This site asks an antibody to meet several kinds of chemistry at once. On the conserved region of virulence-associated protein D (VapD) from Coriobacteriia, mostly helical surface places basic and acidic side chains near hydrophobic ones, with small polar residues in adjoining loops. Structures and binding changes here come from computational prediction, not from the lab.

Target: MIRPARSIRHHKAVNFDLRTNELRKAFGEPGRRKAYRQIGAFLSEHGFEHRQGSGYRSTSALTDLEAIVLASRLYETHEWLLDCTSTFDVTNIGEEYDMDAIVRRHARRLRQRSCI

Starting antibody Fv, numbered sequentially along each chain: VH: EVQLQESGPSLVKPSQTLSLTCSVTGDSIEDYYWSWIRKFPGNKLEYMGYIFDEDLLFYHPSLKSRISITRDTSKNQYYLQLNSVTTEDTATYYCARSSMDYWGQGTSVTVSS VL: DIVLTQSPATLSVTPGDSVSLSCRASQSVLFLLHWYQQKSHESPRLLIKYATNSESGIPSRFSGSGSGTDFTLSINSVETEDFGMYFCQQAFDNPKTFGGGTKLEIK

Modelled complex:
Amino acid sequence: MIRPARSIRHHKAVNFDLRTNELRKAFGEPGRRKAYRQIGAFLSEHGFEHRQGSGYRSTSALTDLEAIVLASRLYETHEWLLDCTSTFDVTNIGEEYDMDAIVRRHARRLRQRSCI
Amino acid sequence: EVQLQESGPSLVKPSQTLSLTCSVTGDSIEDYYWSWIRKFPGNKLEYMGYIFDEDLLFYHPSLKSRISITRDTSKNQYYLQLNSVTTEDTATYYCARSSMDYWGQGTSVTVSS
Amino acid sequence: DIVLTQSPATLSVTPGDSVSLSCRASQSVLFLLHWYQQKSHESPRLLIKYATNSESGIPSRFSGSGSGTDFTLSINSVETEDFGMYFCQQAFDNPKTFGGGTKLEIK
């Protein structure tokens, strides 16, 4: 039976680390770069955008089930992940603030008041 | 600005191989999925398949026995081959980045005796 | 294959009317549903990605809603340039599939 109260949505952050020795066995010497590119391409095609390093953020708010389904599909299409992943984390993103924009706007207001 | 342009024959005889080229400018093809889509008479769109690289590609099951999608990163091009064509393969063929934000202008291909 | 059923097949309207176009999937596609406009002799143009996210440069009168199996493209106050074909497309499962389209035409 479907659980209707499971509609709670959050933007998701994805972070992963791969096992270098296992990647070398699976893909050879250039394989680490190829492996990260394949995962990054999958995430980008499935509603995630790159942030930094191997960190990704969903462009839409997702339910936990949607995130699990997408992660499962990633593993199904990239079976080498079963042997080569050291961590693969999905976390809910709370409130995010663009602190650079906020601080710049606030600093401009402070300068104007100081000039008065 | 990313631009895609299809090129290839506009007329192909039954049982022959249809070969199309997509030339991409404005960005490297290495970091994206690249697709082939076709539009049949009557406005039906069919997704034919994609390539990311030689180890990560997909072909529509109905075409799997006769389709090949390849790429050449040094030319920044990717290719469609469709073997053993019939009149049912008459369509406008599009290349597109798989996020579907950039499409070629399309090339009309007629399969006829 | 996931079947997308678009309705109505044709929608005749006067400029200034507001309209809704339906796309129904044969199984859940989560949020991985995109909307395209295609005018005569042009390539498809991406309007809405991931069910609700407007592509850069798309007029604000276009909006998308829905998730799972039922999706809607809304056009608030249709303009003469909006007439043409509209397609939905799911990106959840391979093969990716398109709906049969809705033709938006002048009444």
């Amino acid at each position: 039976m479907i659980r209707p109260a499971r509609s709670i949505r959050h933007h998701k952050a994805v972070n992963f680390d791969l096992r270098t020795n296992e990647l070398r066995k699976a893909f050879g010497e250039p394989g680490r770069r190829k492996a990260y590119r394949q995962i990054g391409a999958f995430l980008s095609e499935h509603g995630f955008e790159h942030r930094q390093g191997s960190g990704y953020r969903s462009t839409s708010a997702l339910t936990d089930l949607e995130a699990i389904v997408l992660a499962s599909r990633l593993y199904e299409t990239h079976e080498w992940l079963l042997d080569c992943t050291s961590t693969f984390d999905v976390t809910n993103i709370g409130e995010e603030y663009d602190m650079d924009a906020i601080v710049r706007r606030h600093a401009r207001r402070l300068r104007q008041r100081s000039c008065i | 600005e990313v631009q895609l342009q299809e090129s290839g024959p506009s007329l192909v005889k039954p049982s022959q191989t249809l070969s199309l080229t997509c030339s991409v400018t404005g960005d490297s093809i290495e970091d994206y999925y690249w697709s082939w889509i076709r539009k049949f008479p009557g406005n039906k769109l069919e997704y034919m398949g994609y390539i990311f690289d030689e180890d990560l590609l997909f072909y529509h099951p109905s075409l799997k026995s006769r389709i090949s999608i390849t790429r050449d990163t040094s030319k920044n091009q990717y290719y469609l081959q469709l073997n053993s064509v019939t009149t049912e393969d008459t369509a406008t063929y599009y290349c597109a980045r798989s996020s579907m934000d950039y499409w070629g202008q399309g090339t009309s291909v007629t399969v006829s005796s | 294959d996931i079947v997308l059923t678009q309705s109505p097949a044709t929608l005749s309207v006067t400029p200034g009317d507001s309209v809704s176009l339906s796309c129904r999937a044969s199984q859940s596609v989560l949020f991985l549903l995109h909307w395209y406009q295609q005018k005569s002799h042009e390539s498809p143009r991406l309007l809405i990605k991931y069910a609700t996210n407007s592509e850069s440069g798309i007029p604000s009168r276009f909006s998308g809603s829905g998730s799972g199996t039922d999706f809607t493209l809304s056009i608030n106050s249709v303009e003469t340039e909006d007439f043409g074909m509209y397609f939905c497309q799911q990106a959840f499962d391979n093969p990716k599939t398109f709906g049969g389209g809705t033709k938006l035409e002048i009444k």

Initially, the heavy chain faces the target's Lys34 to Glu45 stretch. The light chain covers target Ser44 to Gly47, Ser60, Leu62 and the helix running from Glu66 to Arg73.

The first step combines heavy p.Phe52Asp with light p.Leu30Ile/p.Asn53Asp. Heavy Phe52 rests against target Arg37, Gln38 and Ala41, light Leu30 against Glu66, Val69 and Leu70, and light Asn53 hydrogen-bonds to Ser60. The combination seems to hurt predicted binding badly and is discarded. No reliable pose emerges. Burying a carboxylate in place of a ring could be costly, but the three effects cannot be separated.

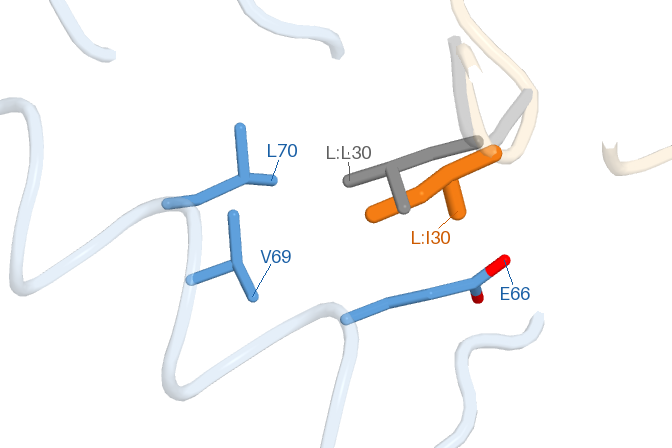
Light p.Leu30Ile, laid onto the earlier pose near Glu66, Val69 and Leu70, with the old side chain gray, the new one orange and target residues blue. The close-ups each come from a single predicted structure, whose polar contacts are dashed; the text goes by what most predictions agree on, which may be fewer bonds.

Light p.Ala91Val enlarges a residue that only grazes target His46. It appears inconsequential for predicted binding, so alanine stays. Valine also just brushes His46, and added packing elsewhere, light Tyr50 on target His46 and light Asp93 on Arg73, brings no evident benefit.

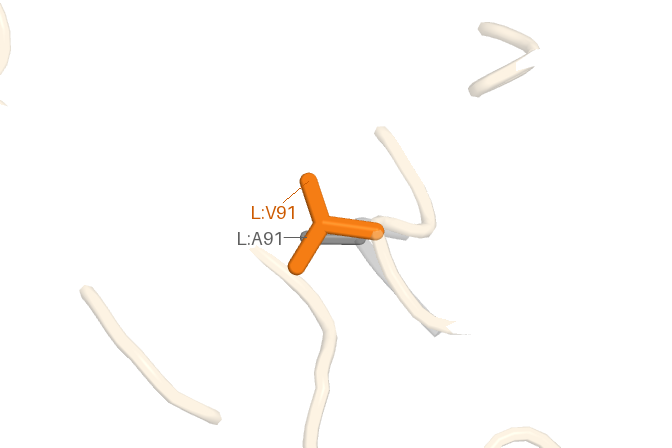
Light p.Ala91Val, with no target residue close enough to draw.

Light p.Phe31Ala removes a ring that lies on target Leu62 and Leu70. From what the model says, this likely diminishes binding, and it is dropped. Alanine keeps no stable contact, presumably because a methyl group cannot reach the two leucines.

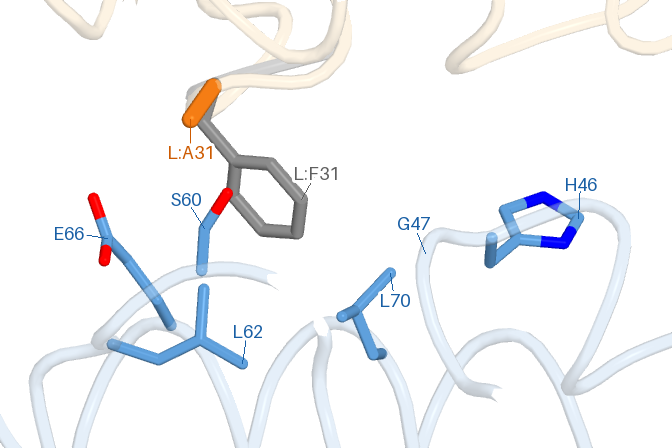
Light p.Phe31Ala among target residues including Leu62, Glu66 and Leu70.

Light p.Asn53Gln lengthens the amide that hydrogen-bonds to target Ser60. With it, the antibody is predicted to bind more tightly, and it becomes the running best. Glutamine keeps the Ser60 bond, packs against Thr59 and hydrogen-bonds to both its side chain and backbone. The extra methylene probably brings the amide within reach of more of this polar loop.

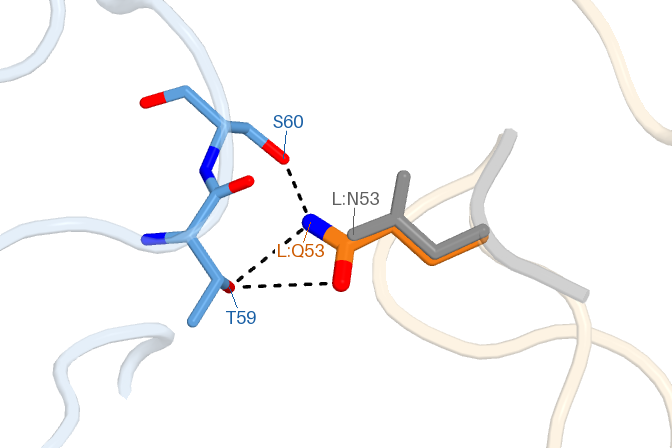
Light p.Asn53Gln beside target Thr59 and Ser60.

The next step joins heavy p.Asp31Leu/p.Ser98Ala and light p.Tyr50Gln. Heavy Asp31 forms a salt bridge with target Arg37, and heavy Ser98 skims Glu45. Light Tyr50 hydrogen-bonds to the backbone of Ser44 and Gly47 and lies against His46 and Gly47. The complex is predicted to form less readily, so the set is rejected. Leu31 merely brushes Ala41, Ala98 still skims Glu45, and Gln50 bonds to Thr59 instead. Heavy Asp55 also stops packing on target Lys34. Losing the salt bridge, the tyrosine's contacts or both could explain the decline.

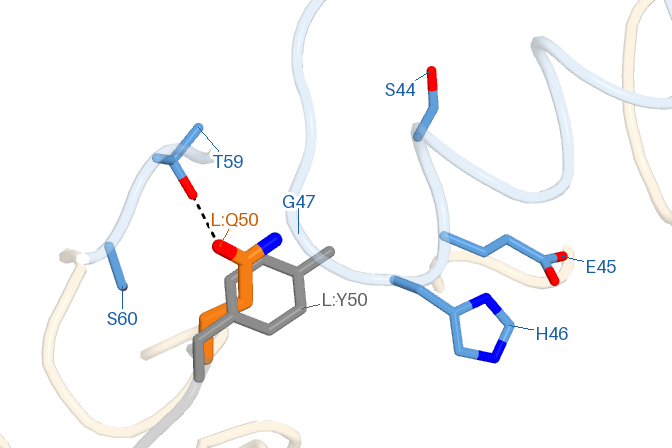
Light p.Tyr50Gln with target Ser44 to Gly47, Thr59 and Ser60.

Light p.Phe92Leu replaces a ring that, in the running best, sits on target Val69. This seems to help predicted binding and is carried forward. Leucine touches Val69, Leu70 and Arg73 only lightly, so the contacts do not explain the gain. A smaller hydrophobe may simply fit this helix more easily.

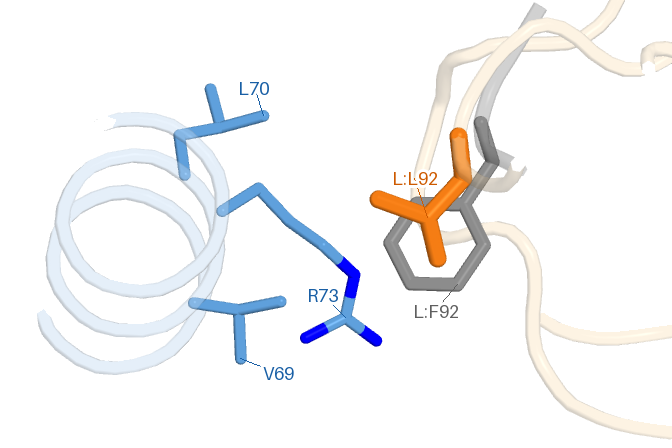
Light p.Phe92Leu near target Val69, Leu70 and Arg73.

Light p.Phe31Ser puts a small polar group in place of the ring covering target Leu62 and Leu70. In the running best, it appears unfavorable to modelled binding, and phenylalanine is retained. Serine makes no lasting contact, and heavy Asp55 loses its packing on target Lys34. Together with the alanine result, this suggests the patch needs hydrophobic bulk.

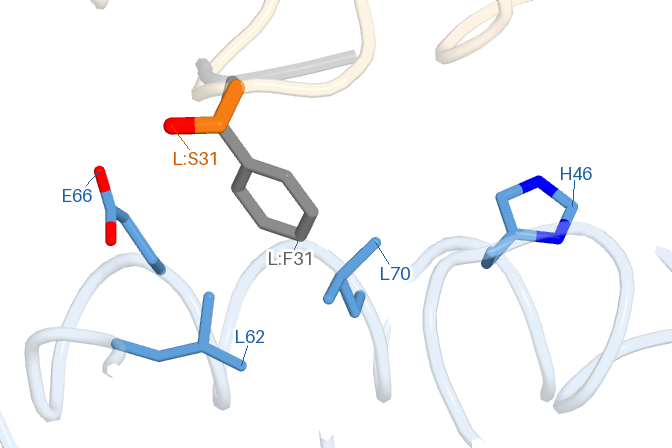
Light p.Phe31Ser near target His46, Leu62, Glu66 and Leu70.

Heavy p.Phe52Leu/p.Ser99Pro comes together with light p.Asn94Asp. Heavy Phe52 contacts target Arg37, Gln38 and Ala41, heavy Ser99 makes a backbone hydrogen bond with Glu45, and light Asn94 has no consistent partner. By the model's account, the trio likely enhances binding, and all three enter the running best. Leu52 keeps Gln38 and Ala41, Pro99 grazes Ser44 and Glu45, and Asp94 remains unengaged. Heavy Glu30 trades its backbone hydrogen bond to target Arg37 for packing, while light Tyr50 loses its packing on His46. These shifts offer no clear explanation, and no single mutation can take the credit.

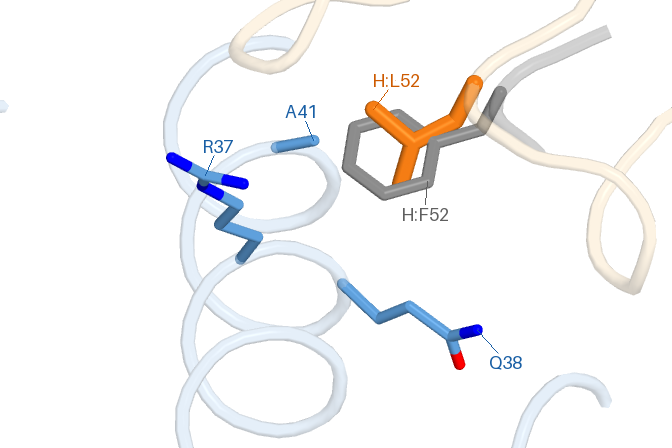
Heavy p.Phe52Leu with target Arg37, Gln38 and Ala41.

Heavy p.Glu30Thr removes a side chain that packs against target Arg37 and pairs with its charge. The variant is expected to bind about as tightly as the running best and is not adopted. Threonine scarcely reaches Arg37. The lost salt bridge may be dispensable because heavy Asp31 offers the arginine another carboxylate.

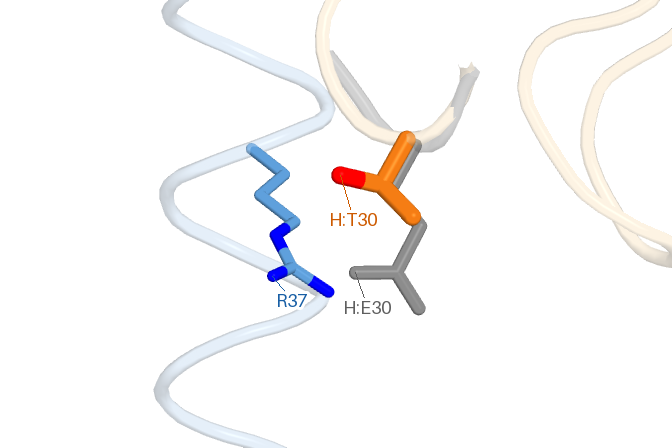
Heavy p.Glu30Thr beside target Arg37.

Light p.Ala91Val returns in the updated background, where alanine brushes target Glu45 and His46. The complex is predicted to form about as readily, and alanine stays. Valine now makes a backbone hydrogen bond with His46, and heavy Tyr33 gains contact with target Phe42, but these additions apparently count for little.

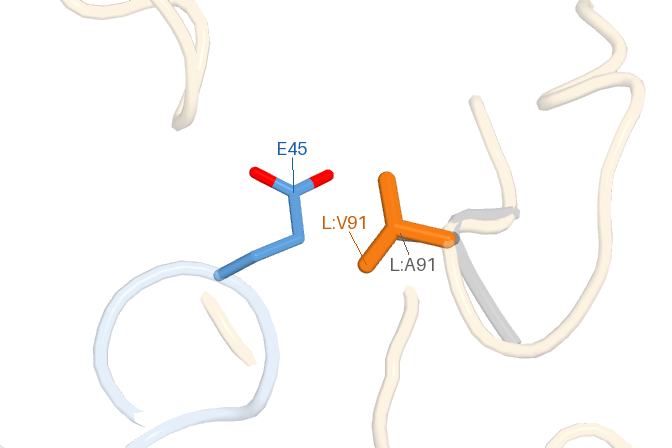
Light p.Ala91Val near target Glu45.

Another step combines heavy p.Leu52Tyr with light p.Leu30Ala/p.Leu32Arg. Heavy Leu52 lies on target Gln38 and Ala41, light Leu30 on Glu66, Val69 and Leu70, and light Leu32 on His46. The set seems to hurt predicted binding severely and is abandoned. The model finds no trustworthy pose. Stripping hydrophobic cover or forcing a charge against His46 could be responsible, though no mutation is isolated.

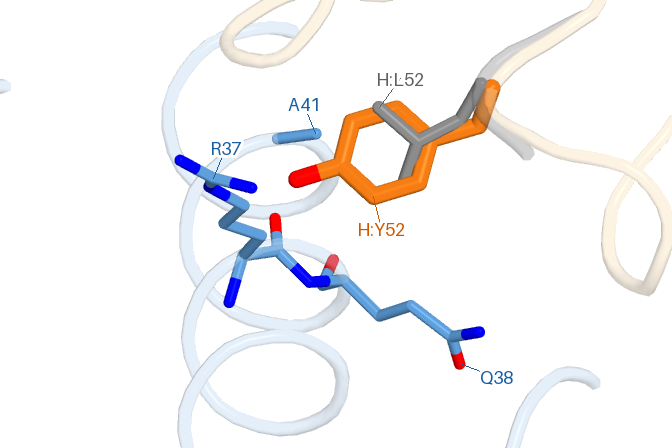
Heavy p.Leu52Tyr, laid onto the earlier pose near target Arg37, Gln38 and Ala41.

Light p.Leu30Pro changes only the leucine spanning target Glu66, Val69 and Leu70. It appears unfavorable to predicted binding, so leucine remains. Proline holds on to Glu66 alone. Losing both hydrophobic partners is the likely cost, and proline may also constrain the loop.

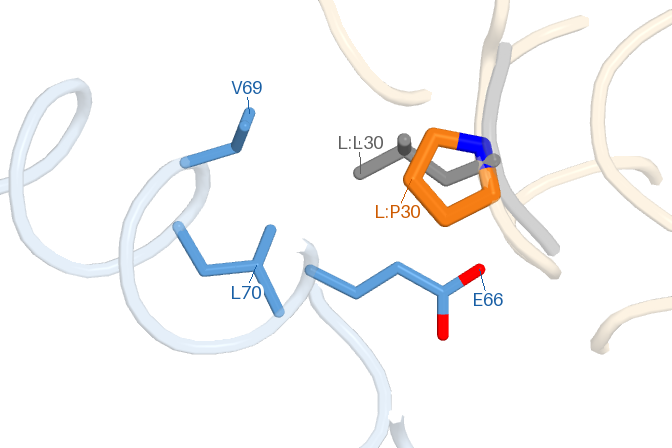
Light p.Leu30Pro with target Glu66, Val69 and Leu70.

Heavy p.Pro99Val replaces a residue in glancing contact with target Ser44 and Glu45. The model suggests little effect on binding, and proline is kept. Valine packs on Glu45 and restores the backbone hydrogen bond, while light Tyr50 regains His46. That bond therefore seems optional, or its benefit is offset by losing proline's rigidity.

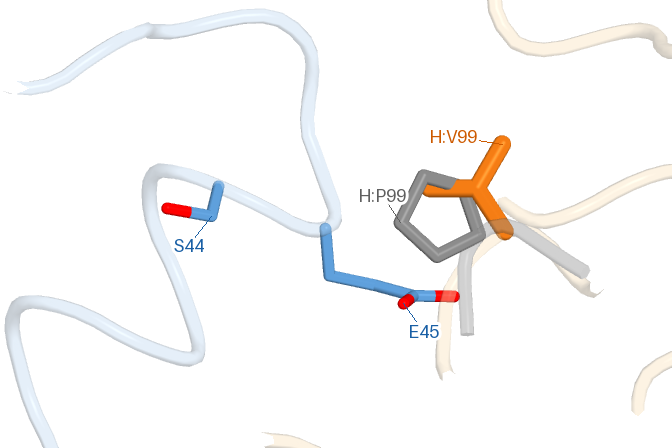
Heavy p.Pro99Val beside target Ser44 and Glu45.

Light p.Ala91Thr adds a hydroxyl where alanine skims target Glu45 and His46. This antibody is predicted to bind about as tightly as the running best, which stands. Threonine makes a backbone hydrogen bond with His46, and light Lys96 gains a salt bridge to target Glu45. As with valine, the position seems tolerant but unrewarding.

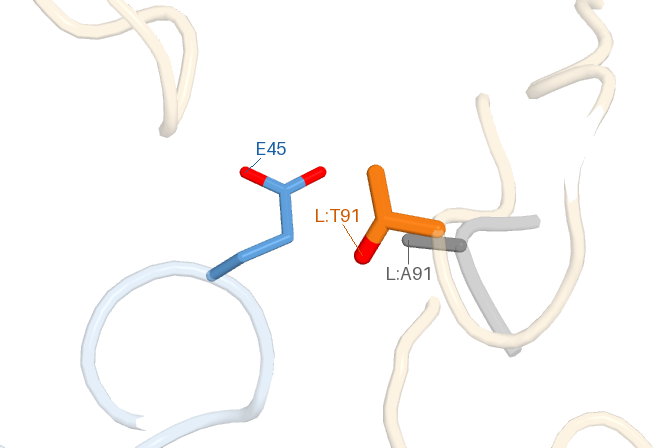
Light p.Ala91Thr near target Glu45.

Heavy p.Glu30Tyr/p.Asp55Glu is paired with light p.Leu92Asp. Heavy Glu30 and Asp55 pack and form salt bridges with target Arg37 and Lys34, respectively, while light Leu92 brushes His46, Val69, Leu70 and Arg73. The complex is predicted to form far less readily, and the set is dropped. Tyr30 packs on Arg37 with a backbone hydrogen bond, Glu55 keeps the Lys34 bridge, and Asp92 gains a salt bridge and backbone hydrogen bond with Arg73. Target Arg37 swaps heavy Asp31 for heavy Asp53, which stops packing on Lys34, and ends up near the like charge of heavy Arg71. That repulsion, or a carboxylate beside the hydrophobic patch, may outweigh the new bonds.

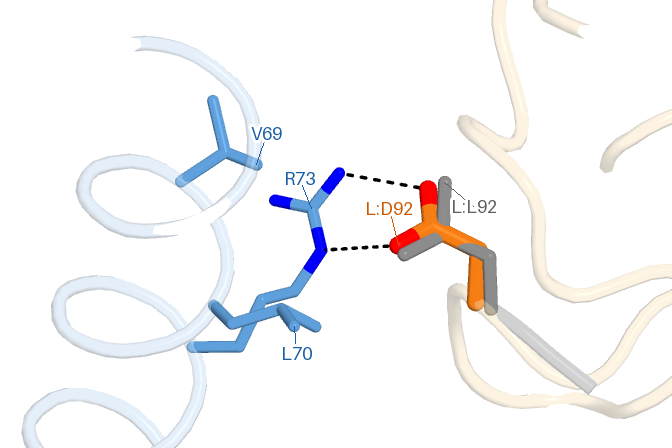
Light p.Leu92Asp with target Val69, Leu70 and Arg73.

The best design overall carries heavy p.Phe52Leu/p.Ser99Pro and light p.Asn53Gln/p.Phe92Leu/p.Asn94Asp. Its interface is confidently modelled, and its predicted binding is far better than the starting antibody's.

Final sequence: VH: EVQLQESGPSLVKPSQTLSLTCSVTGDSIEDYYWSWIRKFPGNKLEYMGYILDEDLLFYHPSLKSRISITRDTSKNQYYLQLNSVTTEDTATYYCARSPMDYWGQGTSVTVSS VL: DIVLTQSPATLSVTPGDSVSLSCRASQSVLFLLHWYQQKSHESPRLLIKYATQSESGIPSRFSGSGSGTDFTLSINSVETEDFGMYFCQQALDDPKTFGGGTKLEIK

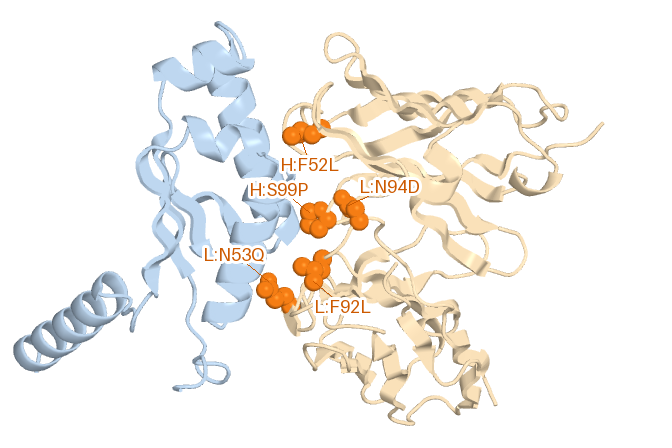
The final complex, with the target pale blue, the antibody pale orange and side chains that differ from the start as orange spheres.

The predictions favor hydrophobic cover over target Leu62, Val69 and Leu70, supplied by light Leu30 and Phe31, with leucine preferred to phenylalanine at light 92. They also favor glutamine at light 53, long enough to engage both Thr59 and Ser60. These preferences rest on single mutations.

Less directly supported are light Tyr50 along the target's Ser44 to Gly47 backbone, light Leu32 on His46, and heavy Tyr33 and Leu52 around Ala41. Carboxylates at heavy 31, heavy 55 and light 93 meet target Arg37, Lys34 and Arg73, while heavy 30, heavy 99 and light 91 tolerate some change. The predictions argue against shrinking light 30 or 31 and, more tentatively, against putting charges at hydrophobic positions, even where a new salt bridge results.